A nanobody against CitT, substitution by substitution

A phenylalanine, flanked by three acidic residues on one side and an arginine on the other, sits in a helix near the N terminus of our target, the transcriptional regulatory protein CitT from Halalkalibacterium halodurans. The binder is a nanobody of 120 residues. All the structures and changes in binding described here come from computer prediction, and none has been measured at the bench.

The target sequence: MTKLYKVLIIEDDFRVAQIQEQMVNDHPYFHVISTCRTGGEALDYLSEKAAALDLILLDVYIPDVKGLELLWAIREKFRDVDIMMVTAAKEVDTVQEALRGGIIDYLLKPVQKEVLHQRLDAYVQKRELFGERRQVSQEELDQLRQVQVRVQVGETPLPKGIDRLTLEKVVNALEEAETQGLTAMEGARLIGASRSTVRRYFEYLIHTKKAKAEVNYGDVGRPERRYFLC

The starting nanobody: EVQLVESGGGLVQPGGSLTLSCAASGFTFSRYALAWYRQAPGKKRELVAGITSGGSTIYMDSVKGRFTISRDNAKNSVYLQMNSLRAEDTAVYYCAAFGPYDYRLDFDYWGQGTLVTVSS

Predicted starting complex, target first:
Amino acid sequence: MTKLYKVLIIEDDFRVAQIQEQMVNDHPYFHVISTCRTGGEALDYLSEKAAALDLILLDVYIPDVKGLELLWAIREKFRDVDIMMVTAAKEVDTVQEALRGGIIDYLLKPVQKEVLHQRLDAYVQKRELFGERRQVSQEELDQLRQVQVRVQVGETPLPKGIDRLTLEKVVNALEEAETQGLTAMEGARLIGASRSTVRRYFEYLIHTKKAKAEVNYGDVGRPERRYFLC
Amino acid sequence: EVQLVESGGGLVQPGGSLTLSCAASGFTFSRYALAWYRQAPGKKRELVAGITSGGSTIYMDSVKGRFTISRDNAKNSVYLQMNSLRAEDTAVYYCAAFGPYDYRLDFDYWGQGTLVTVSS
Repeated sequence: MTKLYKVLIIEDDFRVAQIQEQMVNDHPYFHVISTCRTGGEALDYLSEKAAALDLILLDVYIPDVKGLELLWAIREKFRDVDIMMVTAAKEVDTVQEALRGGIIDYLLKPVQKEVLHQRLDAYVQKRELFGERRQVSQEELDQLRQVQVRVQVGETPLPKGIDRLTLEKVVNALEEAETQGLTAMEGARLIGASRSTVRRYFEYLIHTKKAKAEVNYGDVGRPERRYFLC
Repeated sequence: EVQLVESGGGLVQPGGSLTLSCAASGFTFSRYALAWYRQAPGKKRELVAGITSGGSTIYMDSVKGRFTISRDNAKNSVYLQMNSLRAEDTAVYYCAAFGPYDYRLDFDYWGQGTLVTVSS
């Protein structure tokens, strides 16, 4: 079962909140369960529902709040809820103060859906590293810092026969194919590798749940196996 | 081609109730946020209640606990249940729909409005 992360949006503009909700809800692992338009509403909501939340999307510019007062109020009372800033506030002092408040990310408006989804993917990876673990190694802590700057395919040492550089080329080719997907032959042509090599990488991505395959019968003739990123 | 048609307005006594309805056509209703605005004579139009495509609701302070917004995506309709009506609730009520994915603040669609009068 994939965990569904619960999101609170704190945004005073109803239409901006709608846009953010749509972007978040388009992500397969996230769902907005409420929006609040003032700091008071947010604190009231959190006093009853904080245990049901995973993540807050917080704007700096909220009518009843000066500066980062709401961030600090949330940190004081609701330490287990993660906070991502989504705001037009870009002054260096504001950004530095927010970072000291233990936020997981700071996104400047306007936010593109693709950027938001990349940051939500990074959040999922961090949460999965800490999952049910009771202790962490230094290597795992180092990996956590790296997740903040990129989305990765796989966290463990790659299996024998799978090269990191070739895997990155395969993933990039699947990304560029979007909804069309690729056959092993098409991937081989794009990457400059053998069909069997590309198929091995595609099947590895399926095994690690980063890709899927579908059988497509075309107009007439042989079925073909096409591969898609998940 | 796009239409938002309000109904359910009328004359009601203080303390009474009305249900406003807004039937929508010409766009993908389930992807839009819906809202009710009102405008009293000599006043600016103000947001009364909103409901996002995901079902999150917002209310102005003076109507909290008295008004309820809801939507029915199967019927392409949004509703405003208004209870415990007061004289200051007298206004023309407008249905509005706001588009998906683009955070621009322009309104997409508005209805013609329905009059609610709260009077003895």

Numbering runs sequentially along each chain, with no antibody scheme, and residues belong to the nanobody unless assigned to the target. Each mutant is made from the parent, meaning the best design so far. At the outset, the model cannot place the nanobody on CitT with confidence.

The first mutant, R104E in CDR3, is predicted to bind as poorly as the starting design. It swaps a positive charge for a negative one, but neither version docks convincingly, so there are no contacts to compare. It nevertheless becomes the parent.

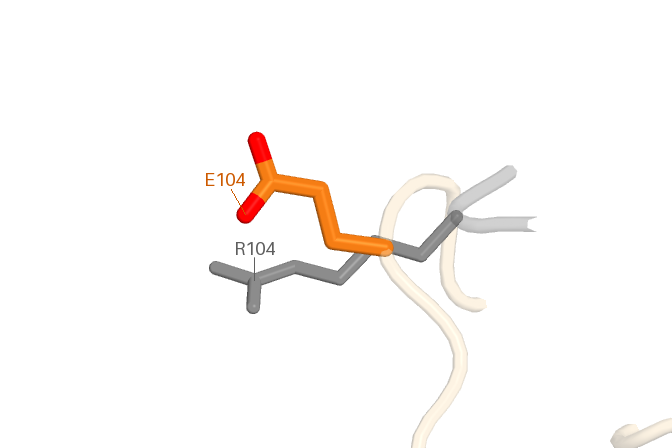
R104E, with no target residue near enough to draw; in the close-ups, old side chains are gray, new ones orange and target residues blue. In every panel, a dashed line is a polar contact in that particular model; the discussion ignores those that don't recur across predictions.

By the model's reckoning, the mutant with R31A and A33K in CDR1, S56H in CDR2 and Y101F in CDR3 is as weak a binder as the parent. Moving a positive charge, adding an imidazole and removing the tyrosine hydroxyl still give no dependable pose. The parent stays.

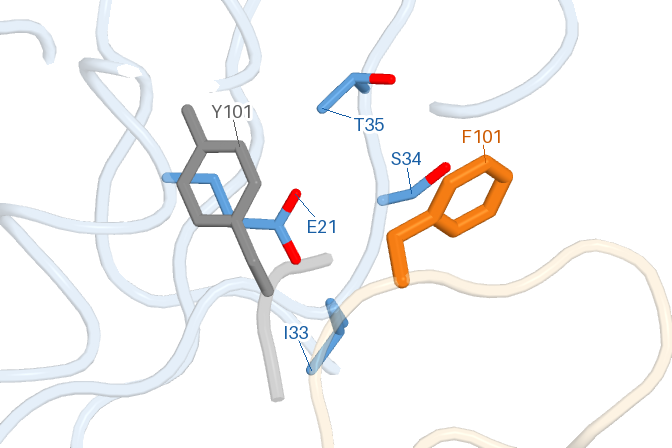
Y101F, with the parent overlaid on the mutant's pose, near target E21, I33, S34 and T35.

Against the target, R31L in CDR1 with P100T and Y101K in CDR3 makes for an equally poor predicted binder. Replacing proline should loosen the loop, and lysine puts a charge where a ring was, but the placement remains uncertain. None of these is kept.

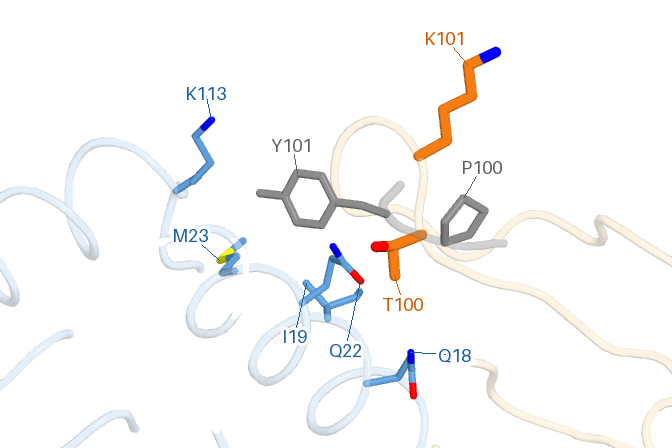
Y101K and P100T with target Q18, I19, Q22, M23 and K113.

The mutant combining S56T and I58F in CDR2 with A97R, D102G and the reversion E104R in CDR3 is predicted to bind more strongly, and it becomes the parent. Now there is a pose to read. T56 hydrogen bonds to target E21 and rests against target T35, while F58 lies against target F14, A17 and R37. Threonine offers both a hydroxyl and a methyl group, and an aromatic ring suits a patch containing a phenylalanine and the long arm of an arginine. R97 and G102 make no lasting contact, and R104 only grazes target E176. The contacts point toward CDR2, but the CDR3 substitutions could be shaping their loop, so the credit stays shared.

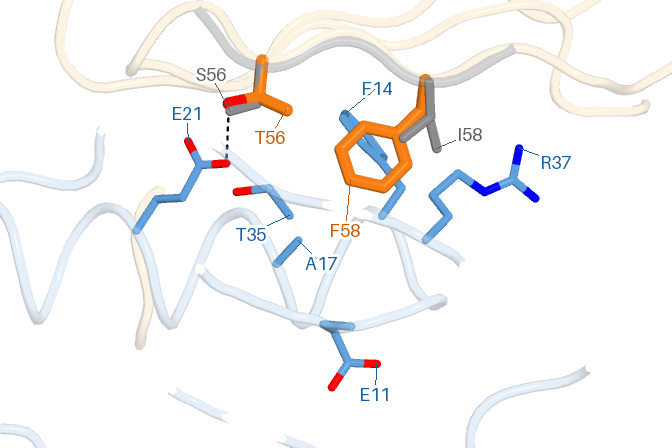
I58F and S56T, parent overlaid, with target E11, F14, A17, E21, T35 and R37.

The model rates F58R with G102S and R104S as a far weaker binder than the parent, and the set is dropped. The ring against target F14, A17 and R37 is gone, and so is any reliable docking. An arginine facing target R37 is a plausible source of repulsion, though this mutant does not isolate it.

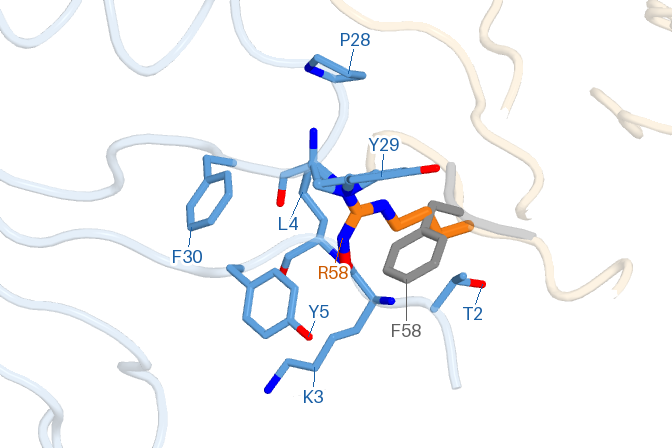
F58R, parent overlaid, with target residues including K3, Y5, Y29 and F30.

A33T in CDR1 with L105W in CDR3 makes for a much worse predicted binder, so the parent stands. There, A33 fits against target F14 and Q18, and L105 against target I19, whereas the mutant has no settled pose. Both substitutions add bulk where the surfaces already meet, and either could crowd the helix.

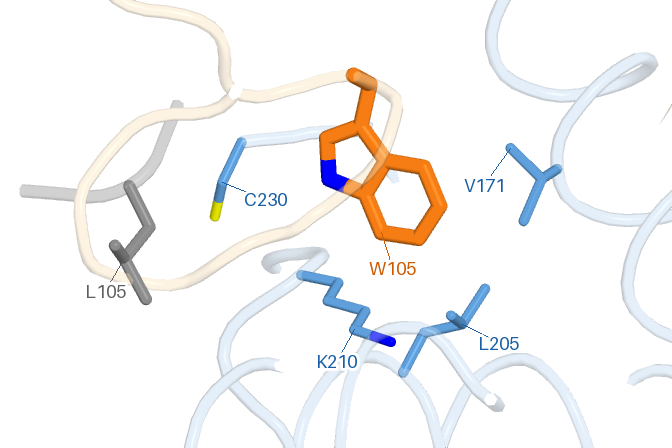
L105W, parent overlaid, with target V171, L205, K210 and C230.

The mutant with M60A in the framework and G102S and R104T in CDR3 is expected to bind more strongly, and all three go forward. Position 60 has no steady contact before or after, S102 just brushes target I19, and T104 gives up the arginine's faint touch on target E176. Elsewhere, S53 gains a hydrogen bond to target Q22 and P100 packs against that same glutamine, while L105 leaves target I19. The substituted residues' own contacts do not explain the gain, which may come from a small reseating of the loops.

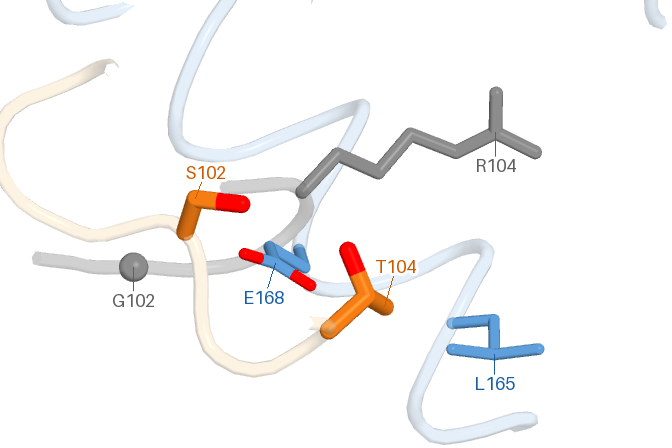
R104T and G102S, parent overlaid, with target L165 and E168.

By the model's reckoning, T56K with T104Y gives a far weaker binder, and the pair is discarded. K56 keeps contact with target T35, hydrogen bonds to its backbone and forms a salt bridge with target E41, but the threonine's bond to target E21 disappears. Y104, Y101 and Y32 reach target K169, N172 and E176, respectively. Meanwhile A33 and A35 come off target F14, R31 loses its salt bridge to target D26, and K64 approaches the like charge of target R37. The new contacts seem to come at the expense of the fit along the helix.

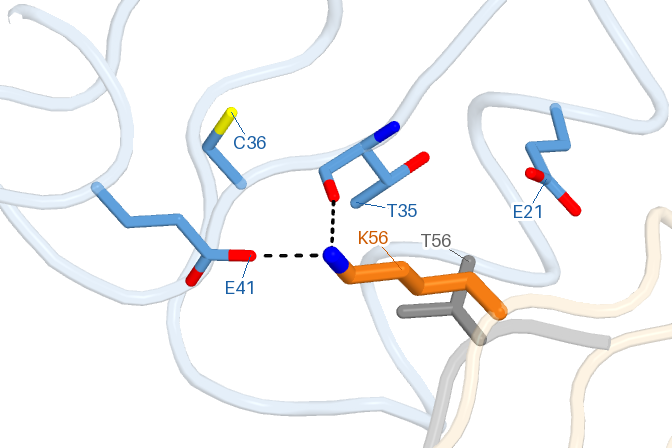
T56K with target E21, T35, C36 and E41.

Against the target, S30D in CDR1 with Y103W in CDR3 makes for a better predicted binder, which becomes the parent. Y103 lay against target Q112 and bonded to the backbone of target K113. W103 instead nestles among target V16, I19, K109, P110 and V111, and hydrogen bonds to the backbone of that last valine. An indole suits this largely nonpolar surface, bringing a broad ring and an NH donor. Y101 loses its hydrogen bond to target K113. Position 30 has no steady contact in either form, so tryptophan is the likelier contributor, though it is not tested alone.

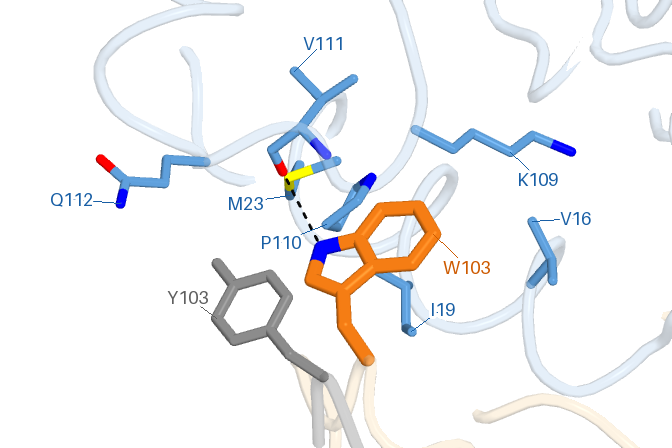
Y103W with target V16, I19, M23, K109, P110, V111 and Q112.

The T28D and T104E mutant is predicted to bind about as strongly as the parent, which is retained. Neither position, in CDR1 and CDR3 respectively, holds a target contact before or after, which may be why two extra carboxylates are tolerated. Elsewhere, T52 meets target F14 as L47 leaves it, Y101 regains its bond to target K113, and R31 comes near that lysine's positive charge.

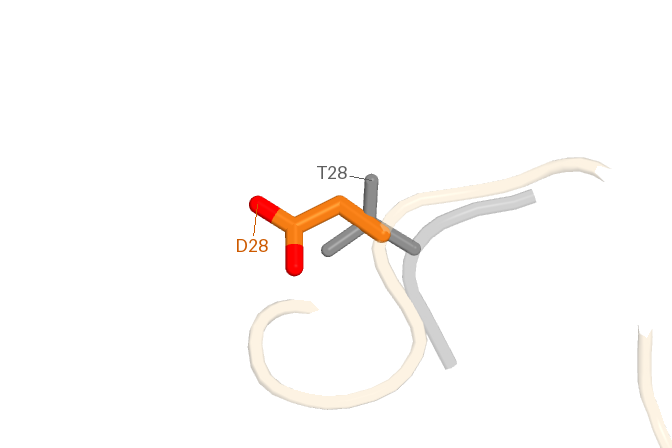
T28D, with no target residue close enough to be drawn.

The model judges F58Y with T104Q about as good a binder as the parent, and the pair is not adopted. F58 touches target D12, D13, F14, A17 and R37, of which Y58 here keeps only the phenylalanine. Q104 makes no steady contact. T52 gains packing against target F14 and the G54 backbone bonds to target E21, perhaps balancing the loss.

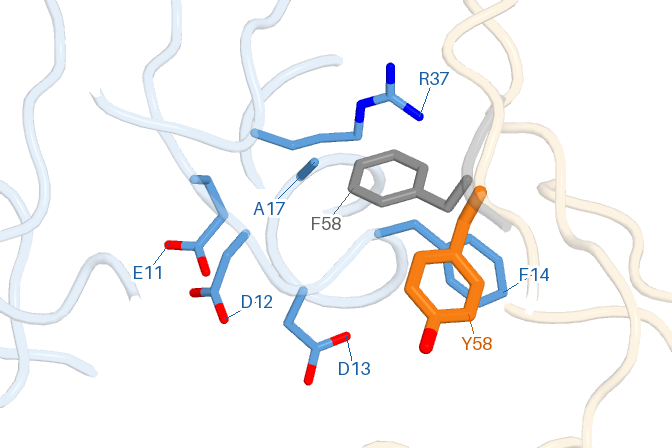
F58Y with target E11, D12, D13, F14, A17 and R37.

Together, D30S, T56I and T104S make for a worse predicted binder and are set aside. Isoleucine preserves the packing against target T35 but has no hydroxyl for target E21. A33 and A35 lose target F14, and T52 shifts its packing from target E21 to that ring. G54 and Y101 gain hydrogen bonds to target E21 and K113, apparently without making up the difference. Since positions 30 and 104 stay out of steady contact, the missing hydroxyl at 56 is the natural suspect.

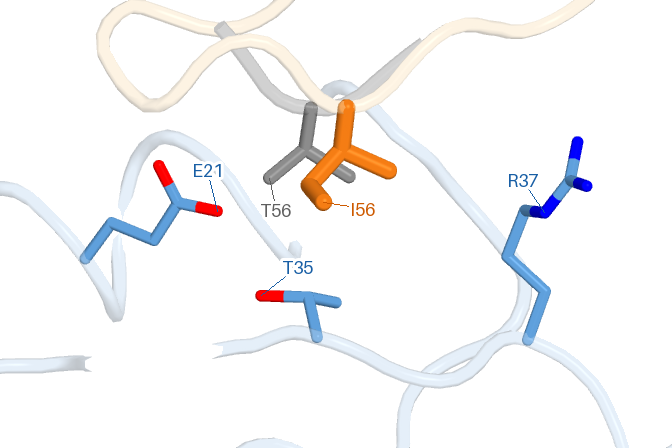
T56I with target E21, T35 and R37.

The mutant carrying F58Y alone is predicted to bind slightly more strongly, and it becomes the parent. This time the ring stays against target D13, F14, A17 and R37, giving up target D12 and adding a hydrogen bond to the backbone of target E11. T52 also packs against target F14. Tyrosine appears to do the phenylalanine's job while satisfying a polar group at the edge of the patch. The comparison hints that T104Q offset this small benefit earlier.

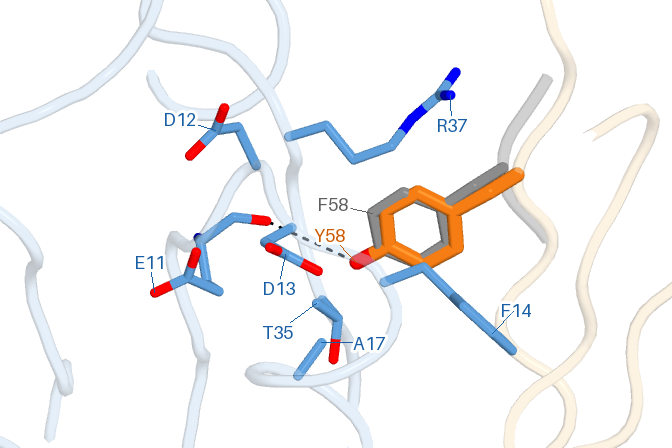
F58Y with target E11, D12, D13, F14, A17, T35 and R37.

By the model's reckoning, S53K in CDR2 gives a far weaker binder than the parent, and it is rejected. S53 hydrogen bonds to target Q18 and Q22 through its side chain, and to target Q18 through its backbone too. With lysine, the model can no longer place the nanobody reliably. Here a single substitution is responsible, presumably because a long, charged chain cannot fit where a small hydroxyl bridges two glutamines.

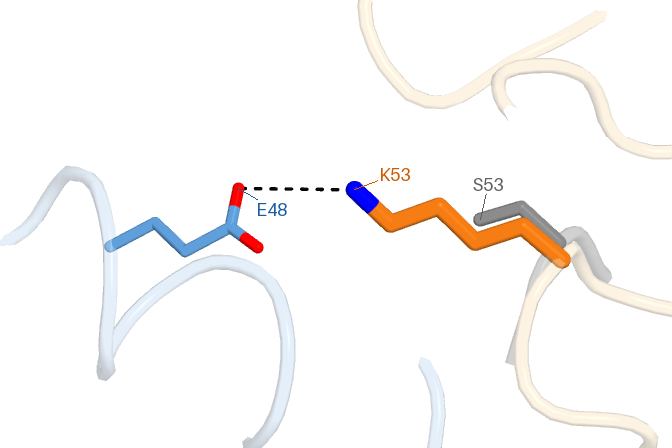
S53K, parent overlaid, with target E48.

Against the target, A33Q with T52Y and S53H makes for a much worse predicted binder, and the parent stays. In the parent, A33 and T52 both pack against target F14 and Q18, T52 also touches and hydrogen bonds to target E21, and S53 holds the two glutamines. The mutant has no trustworthy pose. All three replacements are larger, which again suggests that this face has little room to spare.

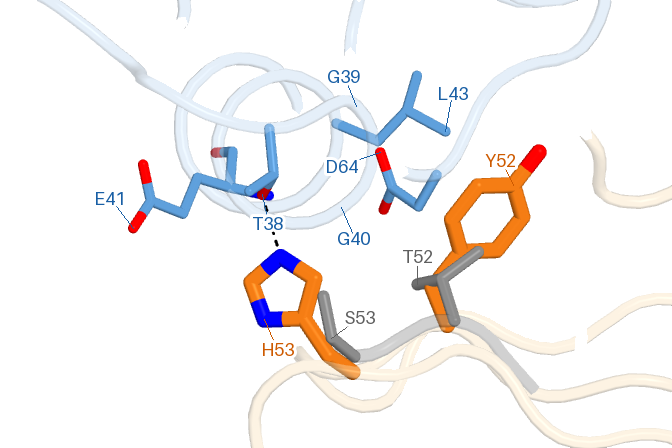
T52Y and S53H, parent overlaid, with target T38, G39, G40, E41, L43 and D64.

The T28D, D30S and T104E mutant is expected to bind about as strongly as the parent and does not replace it. Positions 28 and 104 remain without steady partners, and S30 only skims target Q22. Losing D30 at no apparent cost fits the idea that W103 drove the earlier gain.

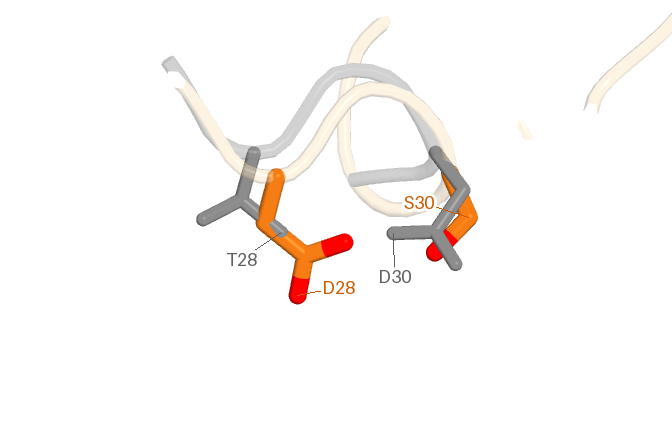
D30S and T28D, with no target residue near enough to draw.

The model reckons D30S with S102E a far weaker binder, and neither is kept. S30 makes no steady contact, but where S102 only brushed target I19, E102 presses against it. Y101 loses its packing against target Q22 and M23 and its hydrogen bond to target D26, although the R31 backbone gains a bond to target Q22. Since D30S was tolerated in the previous mutant, the likelier trouble is a carboxylate beside a nonpolar side chain, dislodging the neighboring tyrosine.

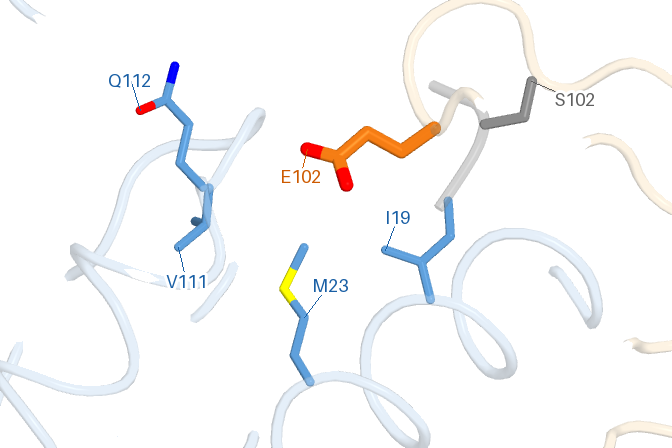
S102E, parent overlaid, with target I19, M23, V111 and Q112.

D30N with T104Q makes for a worse predicted binder, leaving the parent in place. Neither position had a steady partner; now N30 grazes target Q22, and Q104 packs against target L165 and bonds to target E168. T28, R31 and Y32 pick up polar contacts with target E178, E175 and E176, respectively, while L105 loses target V16. As in the mutant containing T104Y, extra contacts with this stretch of CitT accompany a loss at the helix and do not seem to compensate for it.

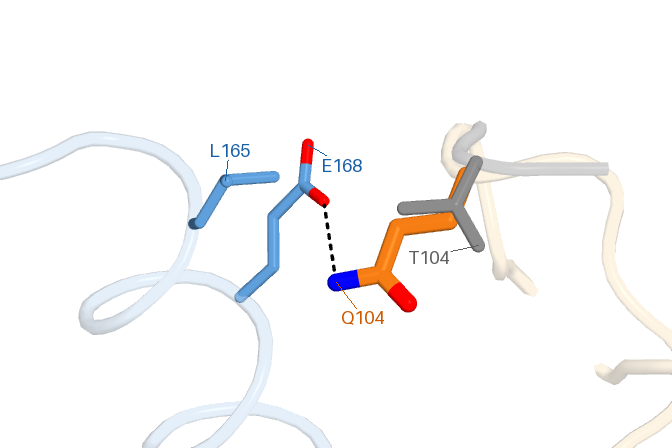
T104Q, parent overlaid, with target L165 and E168.

The best design overall is therefore the one produced by the lone F58Y substitution. Relative to the start it carries S30D, S56T, I58Y, M60A, A97R, D102S, Y103W and R104T, and it is predicted to bind far better, with a confidently modelled interface.

Its sequence: EVQLVESGGGLVQPGGSLTLSCAASGFTFDRYALAWYRQAPGKKRELVAGITSGGTTYYADSVKGRFTISRDNAKNSVYLQMNSLRAEDTAVYYCARFGPYSWTLDFDYWGQGTLVTVSS

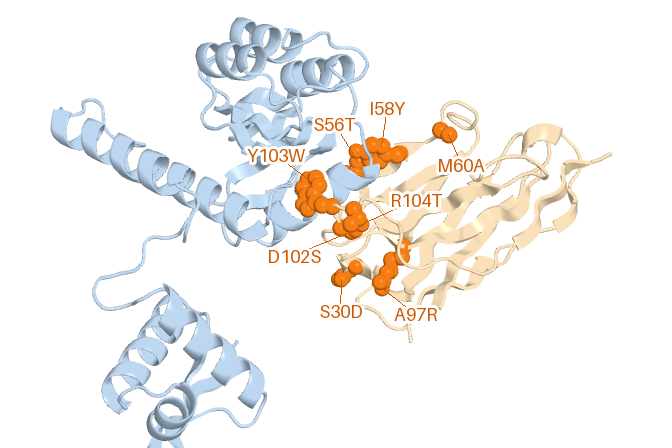
The final complex, with CitT in pale blue, the nanobody in pale orange and the side chains that differ from the start as orange spheres.

The predictions favor a binder that lies closely along the helix bearing target F14, with small residues where the surfaces meet: alanines at 33 and 35 against that ring, and short hydroxyl side chains at 52, 53 and 56 for target Q18, E21 and Q22. Around these they favor aromatics. Position 58 takes a ring against target F14, A17 and R37, with tyrosine slightly ahead of phenylalanine, and W103 covers the nonpolar patch from target V16 and I19 to P110 and V111. Y101 lies against target Q22 and M23 and joins R31 in holding target D26. F98, L105 and F107 complete the packing around target R15, though none is tested on its own.

The same predictions, mostly from combined substitutions, argue against more bulk at 33, 52, 53 or 105, a positive charge at 56 or 58, loss of the hydroxyl at 56, and glutamate at 102. Positions 28, 30 and 104 tolerate acidic residues, but reaching toward target residues 165 to 178 is not favored when it costs contact with the helix.